The target is a DUF3343 domain-containing protein from a Clostridiales bacterium.

Target sequence: MSQVLYTFSSSHTAMEAELLCEEMGHPCRLIPLPSMISAGCGLALLCPAASRGAVAGLLRQHQLETEGLYAGAGKVWEEMRDDLP

Starting nanobody, numbered sequentially along the chain: QVQLVESGGGSVQAGGSLRLSCAASGQTFSNYDWGWFRQAPGKEREGVAALFTDDDLAYYADSVKGRFTVSLDNAKNTVYLQMNSLKPEDTALYYCAAARRPLSVTKLESGMDYWGQGTQVTVSA

The two are predicted to dock like this:
């Protein structure tokens, strides 16, 4: 099953996003930011691809800004276009 | 019944290296995430490293980044912690732990289902 990865400008925002997703019943979790995406430290929110639209809407509704959105299979991540359903 | 047994602890002078092993038995561990934790005297137990197995990603506490490396040998059901450039501040009882998935970085310790008994690491100045 493919997954999507949201990145954030701060760890605080990433943790807020995880908490919100948990409260709303979405199976998202925080993982270390893959080095392929950024050489720095950080956290990213990993979500099932099927949850992408609901999670994106939830984050926008609660004003939790993301820096990026990536689609992945295994260890390969590609930045997604902003034409979400 | 899962059992975790740590080994490889001991005494070493500052700047030295140690490799901890955590042998797991009782079932196949192909879907488990792993962690190493430590507790120094008078301190709370803290997460040192974690392996997010499906993602092939590792987490490290800031105090050990660049010095410690966590790895997994699935064929041997063994998790390792390679500790280089050891400092007196690394002196602690080190625990291995395993989690039924999924782990989140914010819930490393609370997410662990199985714990080892610990192995002592002592680093002399």
């Amino acid at each position: 099953m493919s997954q999507v990865l949201y990145t954030f400008s701060s760890s605080h925002t990433a943790m807020e996003a995880e908490l919100l997703c948990e409260e709303m019943g979405h199976p998202c979790r925080l993982i270390p930011l893959p080095s392929m995406i950024s050489a720095g430290c950080g956290l990213a929110l990993l979500c099932p691809a099927a949850s992408r639209g609901a999670v994106a809407g939830l984050l926008r509704q609660h004003q939790l800004e993301t820096e990026g959105l990536y689609a992945g299979a295994g260890k390969v991540w590609e930045e997604m276009r902003d034409d979400l359903p | 019944q899962v059992q975790l047994v740590e080994s490889g602890g001991g005494s070493v002078q500052a700047g030295g290296s140690l490799r901890l092993s955590c042998a797991a038995s009782g079932q196949t561990f192909s879907n488990y995430d792993w962690g190493w934790f430590r507790q120094a005297p008078g301190k709370e137990r803290e997460g040192v490293a974690a392996l997010f197995t499906d993602d092939d990603l590792a987490y490290y506490a800031d105090s050990v980044k660049g010095r410690f490396t966590v790895s997994l040998d699935n064929a041997k059901n063994t998790v390792y912690l390679q500790m280089n450039s050891l400092k007196p501040e690394d002196t602690a009882l080190y625990y291995c732990a395993a989690a039924r998935r999924p782990l989140s970085v914010t819930k490393l310790e609370s997410g662990m289902d199985y714990w080892g008994q610990g192995t002592q690491v002592t680093v002399s100045a």

All structures and effects on binding described here were computed, and none was tested by experiment.

## Mutant 1: Y59V

Binder Tyr59, in CDR2, only grazed target Pro32. Relative to the starting design, which was the first template, Y59V was predicted to be highly detrimental to binding. The mutant could not be placed on the target with confidence and was discarded. So light a contact did not explain the loss, although a short, branched valine may have supported the loop less well than an aromatic ring.

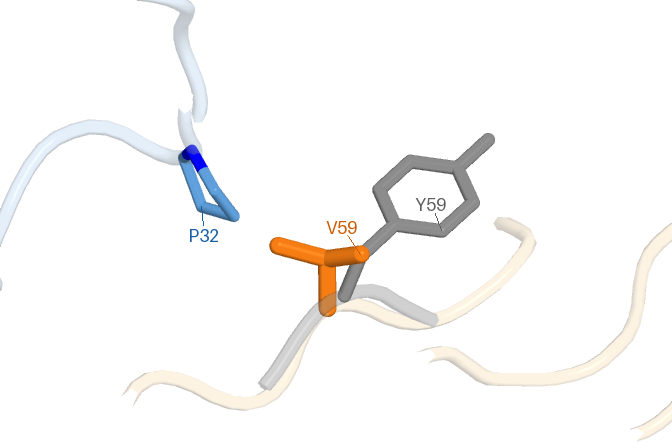
Y59V laid onto the template's pose near target Pro32, with the old side chain gray, the new one orange and the target blue. Throughout, dashed lines are the polar contacts of just the one model drawn; the text counts only contacts that most of the models share.

## Mutant 2: D55G/P102L/L103V/T106S

Three of these binder residues met target Arg29: Asp55 in CDR2 through a salt bridge, Pro102 in CDR3 through packing, and Leu103 through a backbone hydrogen bond. Binder Thr106 packed against target Met15 and hydrogen-bonded to Glu18.

The mutant's predicted affinity decreased, and the template was kept. Gly55 made no steady contact, Leu102 and Val103 only brushed the target, and Ser106 retained just the bond to Glu18. A looser hold on Arg29 was a plausible cause, but no single mutation could be blamed.

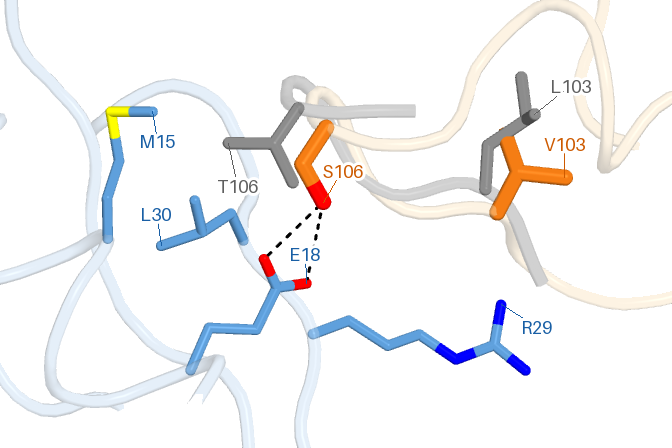
T106S and L103V beside target Met15, Glu18, Arg29 and Leu30.

## Mutant 3: Y59R

Here binder Tyr59, with its glancing contact to target Pro32, became arginine. Given Y59R, the mutant was expected to fall far short of the template in binding. It had no reliable bound model and was dropped. Since neither a small hydrophobic side chain nor a long charged one could stand in, the tyrosine probably had a role that its contacts did not reveal.

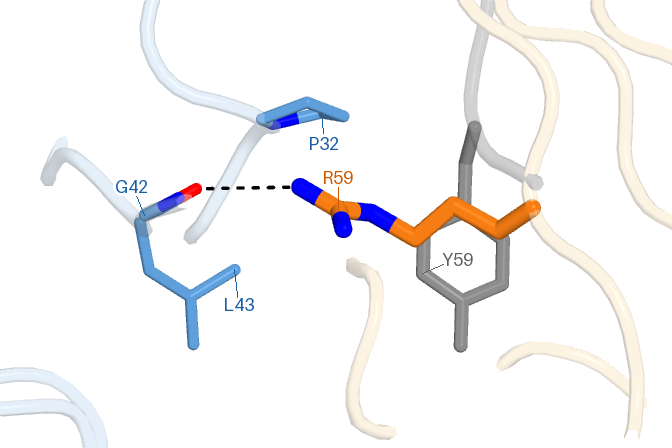
Y59R near target Pro32, Gly42 and Leu43.

## Mutant 4: F29V

Binder Phe29 lay in CDR1 and had no steady contact with the target. In predicted binding, F29V was an improvement, and the mutant became the template. Val29 did not engage the target either, and binder Thr106 lost its packing against target Met15 in this model. The contacts did not account for the gain, which may have come indirectly through the shape of the loops.

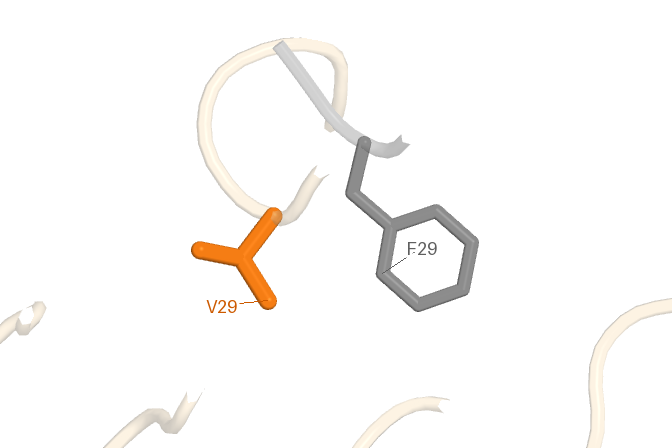
F29V, with the old binder laid onto the new pose and no target residue close enough to draw.

## Mutant 5: S104L

Binder Ser104, in CDR3, hydrogen-bonded to Glu18 on a target helix and to the backbone of Leu30 on a target strand, while resting against Arg29. The predicted effect of S104L was that binding became much weaker. No dependable complex emerged, so Ser104 stayed. Leucine has no hydroxyl to link helix and strand, and it probably crowded a polar site suited to a small side chain.

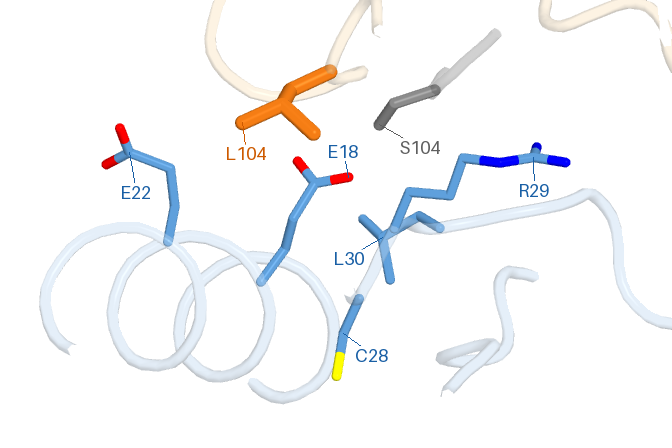
S104L among target Glu18, Glu22, Arg29 and Leu30.

## Mutant 6: A58I/P102G/L103G/S104A

Binder Ala58, in CDR2, lightly touched target Pro32. In CDR3, Pro102 packed against target Arg29, Leu103 bonded to it through the backbone, and Ser104 bridged target Glu18 and Leu30.

In this mutant, modeled binding was far weaker than in the template. Its position on the target was uncertain, and it was set aside. Adjacent glycines may have made CDR3 too flexible while alanine removed the serine hydroxyl, but these effects could not be separated from that of Ile58.

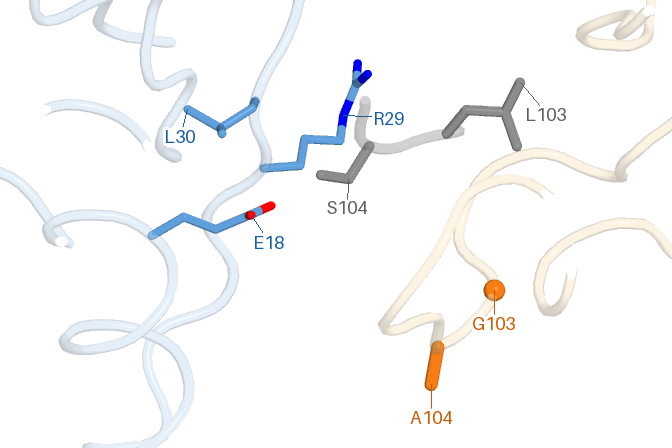
S104A and L103G laid onto the template's pose beside target Glu18, Arg29 and Leu30.

## Mutant 7: D55Y

Binder Asp55 formed a salt bridge with target Arg29. Relative to the template, D55Y was predicted to be beneficial for binding, and it was carried forward. Tyr55 gave up the charge pair and packed against target Leu46, Gly74 and Trp77. Its ring probably covered a largely nonpolar patch that aspartate could not use. A salt bridge exposed to water often contributes less than such burial.

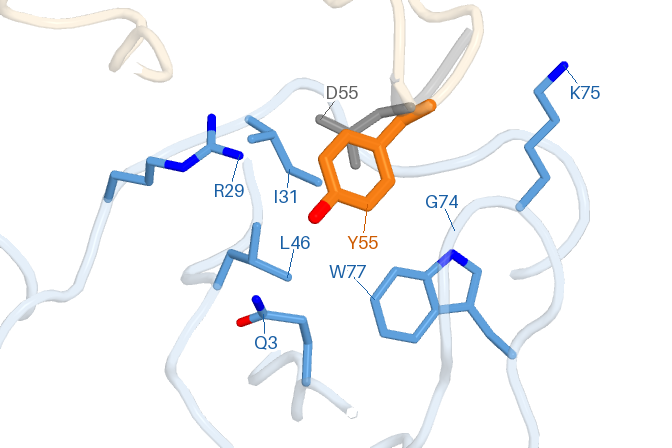
D55Y near target Arg29, Leu46, Gly74 and Trp77.

## Mutant 8: Y32L/T53V/L57G

Binder Tyr32 in CDR1 and Thr53 in CDR2 had no steady target contacts, whereas Leu57 lay against target Pro32 and Pro34. The mutant's computed affinity increased, making it the new template.

Leu32 stayed out of contact, Val53 grazed target Lys75, and Gly57 only brushed Pro32. Nearby, binder Tyr55 gained a hydrogen bond to target Arg29 and packing with Ile31, and binder Asp56 gained a hydrogen bond to target Ser35. Binder Ser104 stopped packing against Arg29. Removing the leucine's bulk may have let CDR2 settle more closely, although no mutation was tested alone.

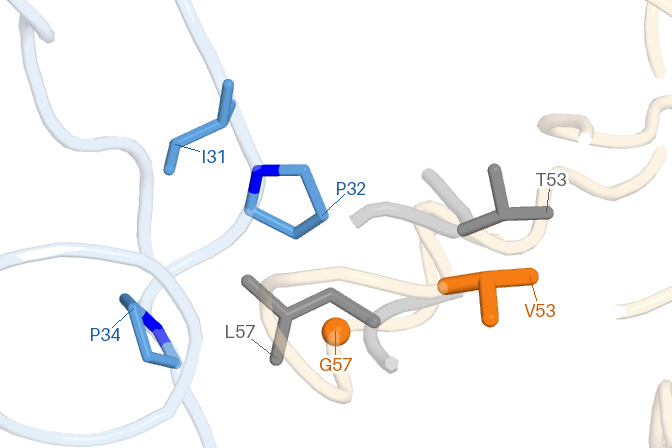
L57G and T53V, shown with target Ile31, Pro32 and Pro34.

## Mutant 9: F52Y/V105A/K107N

Binder Phe52, in CDR2, packed against target Ile31 and Pro32. In CDR3, Val105 paired its backbone with target Leu30 and nestled among Leu30, Ile31 and Leu43, while Lys107 formed a salt bridge with target Glu22.

Given these mutations, binding was expected to fall well below the template's. The mutant lacked a trustworthy bound model and was rejected. Alanine would fill less of the hydrophobic site and asparagine would lose the charge pair, so either could have contributed, as could the hydroxyl added at position 52.

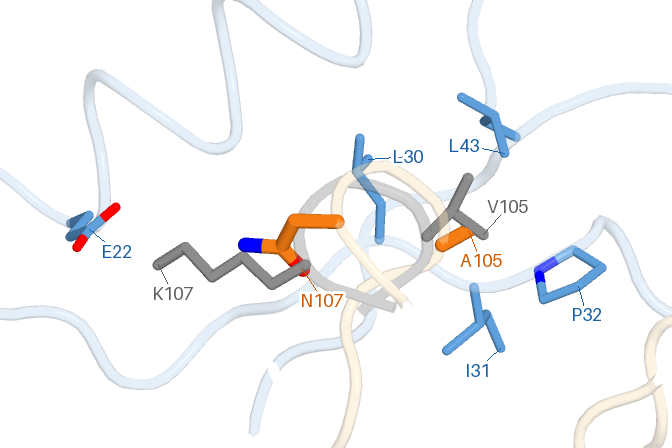
V105A and K107N near target Glu22, Leu30, Ile31 and Leu43.

## Mutant 10: Y55S

Binder Tyr55 hydrogen-bonded to target Gln3 and Arg29 and packed against Ile31, Leu46, Gly74 and Trp77. In modeled binding, Y55S was a large regression from the template, which was retained. Ser55 made only a hydrogen bond to the backbone of target Pro32. A hydroxyl alone was evidently insufficient: the ring seemed necessary both to cover the nonpolar patch and to carry that hydroxyl to its partners.

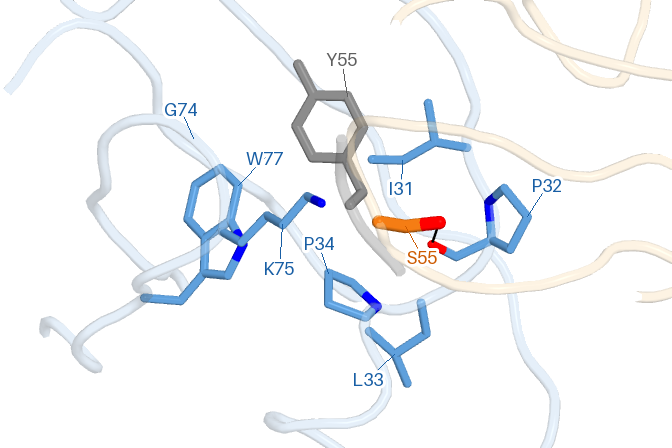
Y55S near target Ile31, Pro32, Gly74 and Trp77.

## Mutant 11: T106N

Binder Thr106 hydrogen-bonded to target Glu18 and, in this model, again rested against Met15. The expected effect of T106N was that binding became neither stronger nor weaker, so the template kept threonine. Asn106 preserved the hydrogen bond and packed against both Met15 and Glu18. Another compact, neutral hydrogen-bond donor could apparently do the same job on this helix.

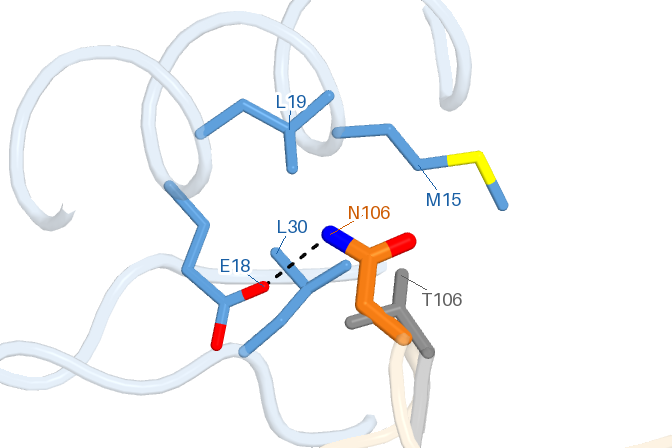
T106N beside target Met15, Glu18, Leu19 and Leu30.

## Mutant 12: D54I/Y55R/Y59G

In the binder's CDR2, Asp54 skimmed target Gly74 and Lys75, Tyr55 covered the patch around target Trp77, and Tyr59 grazed target Pro32. In the mutant, predicted binding was much weaker than in the template. No convincing complex was found, and it was discarded. Replacing either tyrosine alone had already been costly in the models, and Arg55 may also have been repelled by target Arg29. The effect of Ile54 remained unknown.

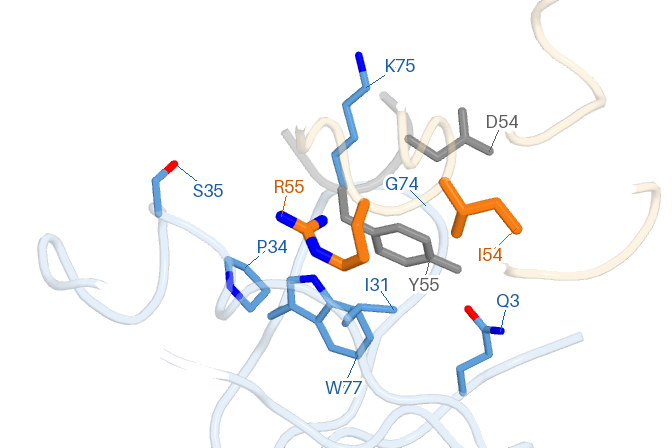
Y55R and D54I near target Gln3, Ile31, Lys75 and Trp77.

## Mutant 13: D56N/A58N/Y59R/V105L

Binder Asp56 hydrogen-bonded to Ser35 in a target loop, partly backbone to backbone, and leaned on target Lys75. Binder Ala58 and Tyr59 brushed target Pro32, and Val105 sat against the Leu30 strand.

Relative to the template, the set was predicted to be strongly detrimental to binding. It could not be positioned reliably and was not kept. Y59R had produced a similar loss by itself on an earlier template, so little could be learned about the other mutations.

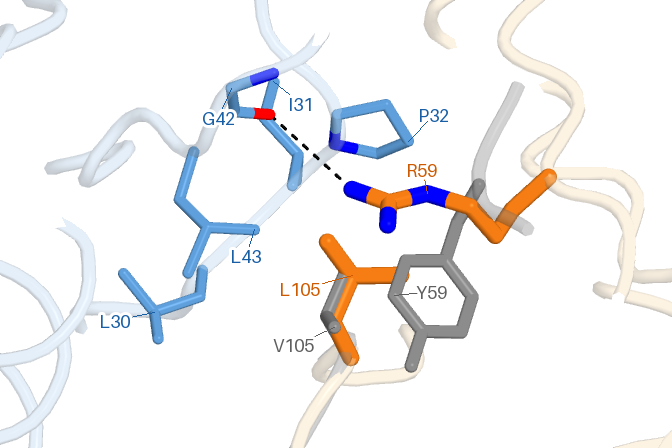
V105L and Y59R near target Leu30, Ile31, Pro32 and Leu43.

## Mutant 14: F52Y/Y59I/L103F/S104D

Binder Phe52 lay against target Ile31 and Pro32, with Tyr59 at the edge of Pro32. Binder Leu103 made a backbone hydrogen bond to target Arg29, and Ser104 linked target Glu18 and Leu30.

The mutant's computed affinity decreased sharply, leaving the template unchanged. Its binding mode was unresolved. Asp104 would bring a negative charge beside Glu18, and Tyr59 was again missing. Both were plausible causes, but neither was isolated here.

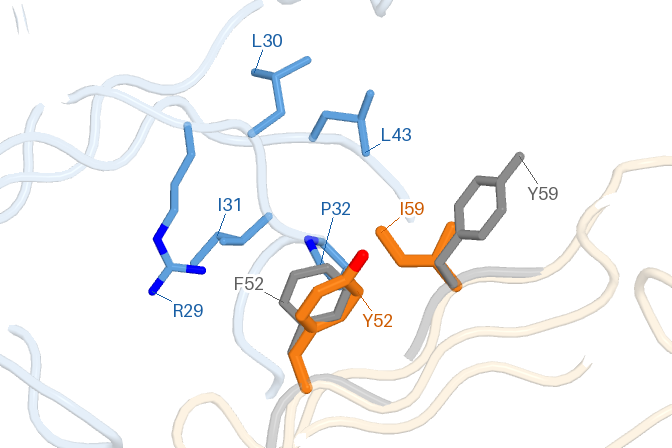
F52Y and Y59I laid onto the template's pose near target Ile31, Pro32 and Leu43.

## Mutant 15: F52Y/Y55E/L103F/V105I

Binder Phe52, Tyr55 and Val105 all packed against target Ile31, with Tyr55 also reaching Leu46 and Trp77. The backbone of binder Leu103 bonded to target Arg29. Given these mutations, the mutant was expected to bind far less well than the template, and it was dropped.

Tyr52 and Ile105 preserved their predecessors' contacts, but Glu55 packed only against target Ile31 and Pro34. Phe103 merely grazed the strand, and binder Pro102 took over the backbone bond to Arg29. Binder Ser104 lost its bond to target Leu30, and binder Arg101 came near the like-charged Arg29. Losing the Tyr55 ring and disturbing CDR3 probably both contributed.

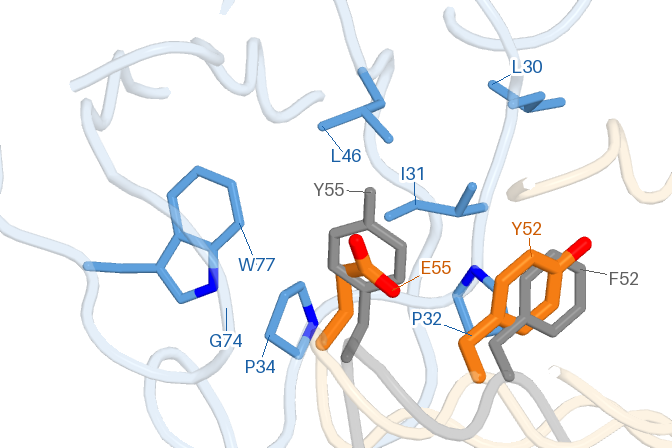
Y55E and F52Y near target Ile31, Pro32, Pro34 and Trp77.

## Mutant 16: T106K

Binder Thr106 touched target Met15 and hydrogen-bonded to Glu18. In predicted binding, T106K was a regression from the template and was not adopted. Lys106 packed against target Met15, Glu18 and Leu30 but formed neither a hydrogen bond nor a salt bridge. Opposite charges did not guarantee a pairing: lysine was probably too long to place its amine where threonine and asparagine had reached Glu18.

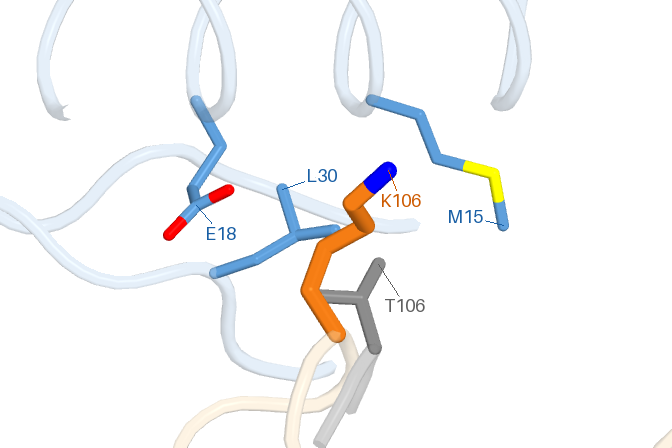
T106K beside target Met15, Glu18 and Leu30.

## Mutant 17: G57A/A99S/R100G/S110K

Binder Gly57 had only slight contact with target Pro32, while Ala99, Arg100 and Ser110 in CDR3 had no steady target contacts. These mutations were predicted to make binding stronger, and the mutant became the template.

Ala57 now packed against Pro32, whereas Ser99, Gly100 and Lys110 remained out of contact. A methyl group may have filled the gap left by glycine without restoring leucine's bulk. Indirect effects of the CDR3 mutations could equally have contributed.

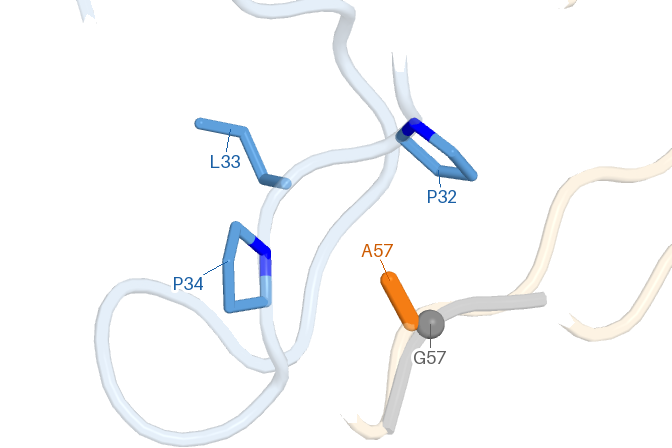
G57A beside target Pro32, Leu33 and Pro34.

## The resulting design and the target's preferences

Mutant 17 was the best design overall, with a confidently modeled interface and far better predicted binding than the start. It carried F29V/Y32L/T53V/D55Y/L57A/A99S/R100G/S110K.

Final sequence: QVQLVESGGGSVQAGGSLRLSCAASGQTVSNLDWGWFRQAPGKEREGVAALFVDYDAAYYADSVKGRFTVSLDNAKNTVYLQMNSLKPEDTALYYCAASGRPLSVTKLEKGMDYWGQGTQVTVSA

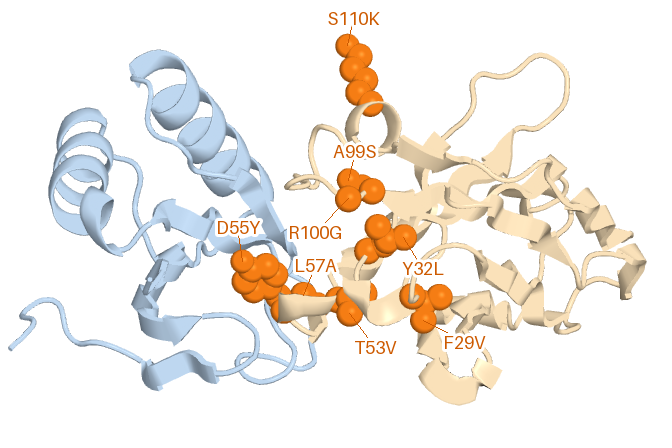
The final complex, with the target pale blue, the binder pale orange and side chains that differ from the start as orange spheres.

The predictions favored a binder that held the target strand from Arg29 to Pro32 with both CDR2 and CDR3. In CDR2, they favored tyrosine at position 55, covering target Ile31, Leu46, Gly74 and Trp77 while hydrogen-bonding to Gln3 and Arg29. Binder Phe52, Tyr59 and a small residue at 57 surrounded target Pro32, and Asp56 held target Ser35.

In CDR3, the favored design had Pro102 against target Arg29, backbone bonds from Leu103 and Val105 to the strand, and the hydrophobic Val105 side chain against target Leu43. Facing the target helix, it had serine at 104 and a compact donor, threonine or asparagine, at 106 for Glu18, with Lys107 paired to Glu22. The needs of positions 52, 56, 102, 103, 105 and 107 were less certain, because they were mutated only in combinations.

The predictions argued against small or charged residues at binder position 55, losing the hydroxyl or adding bulk at 104, and lysine at 106. They also disfavored every tested replacement of Tyr59, however modest its contact appeared.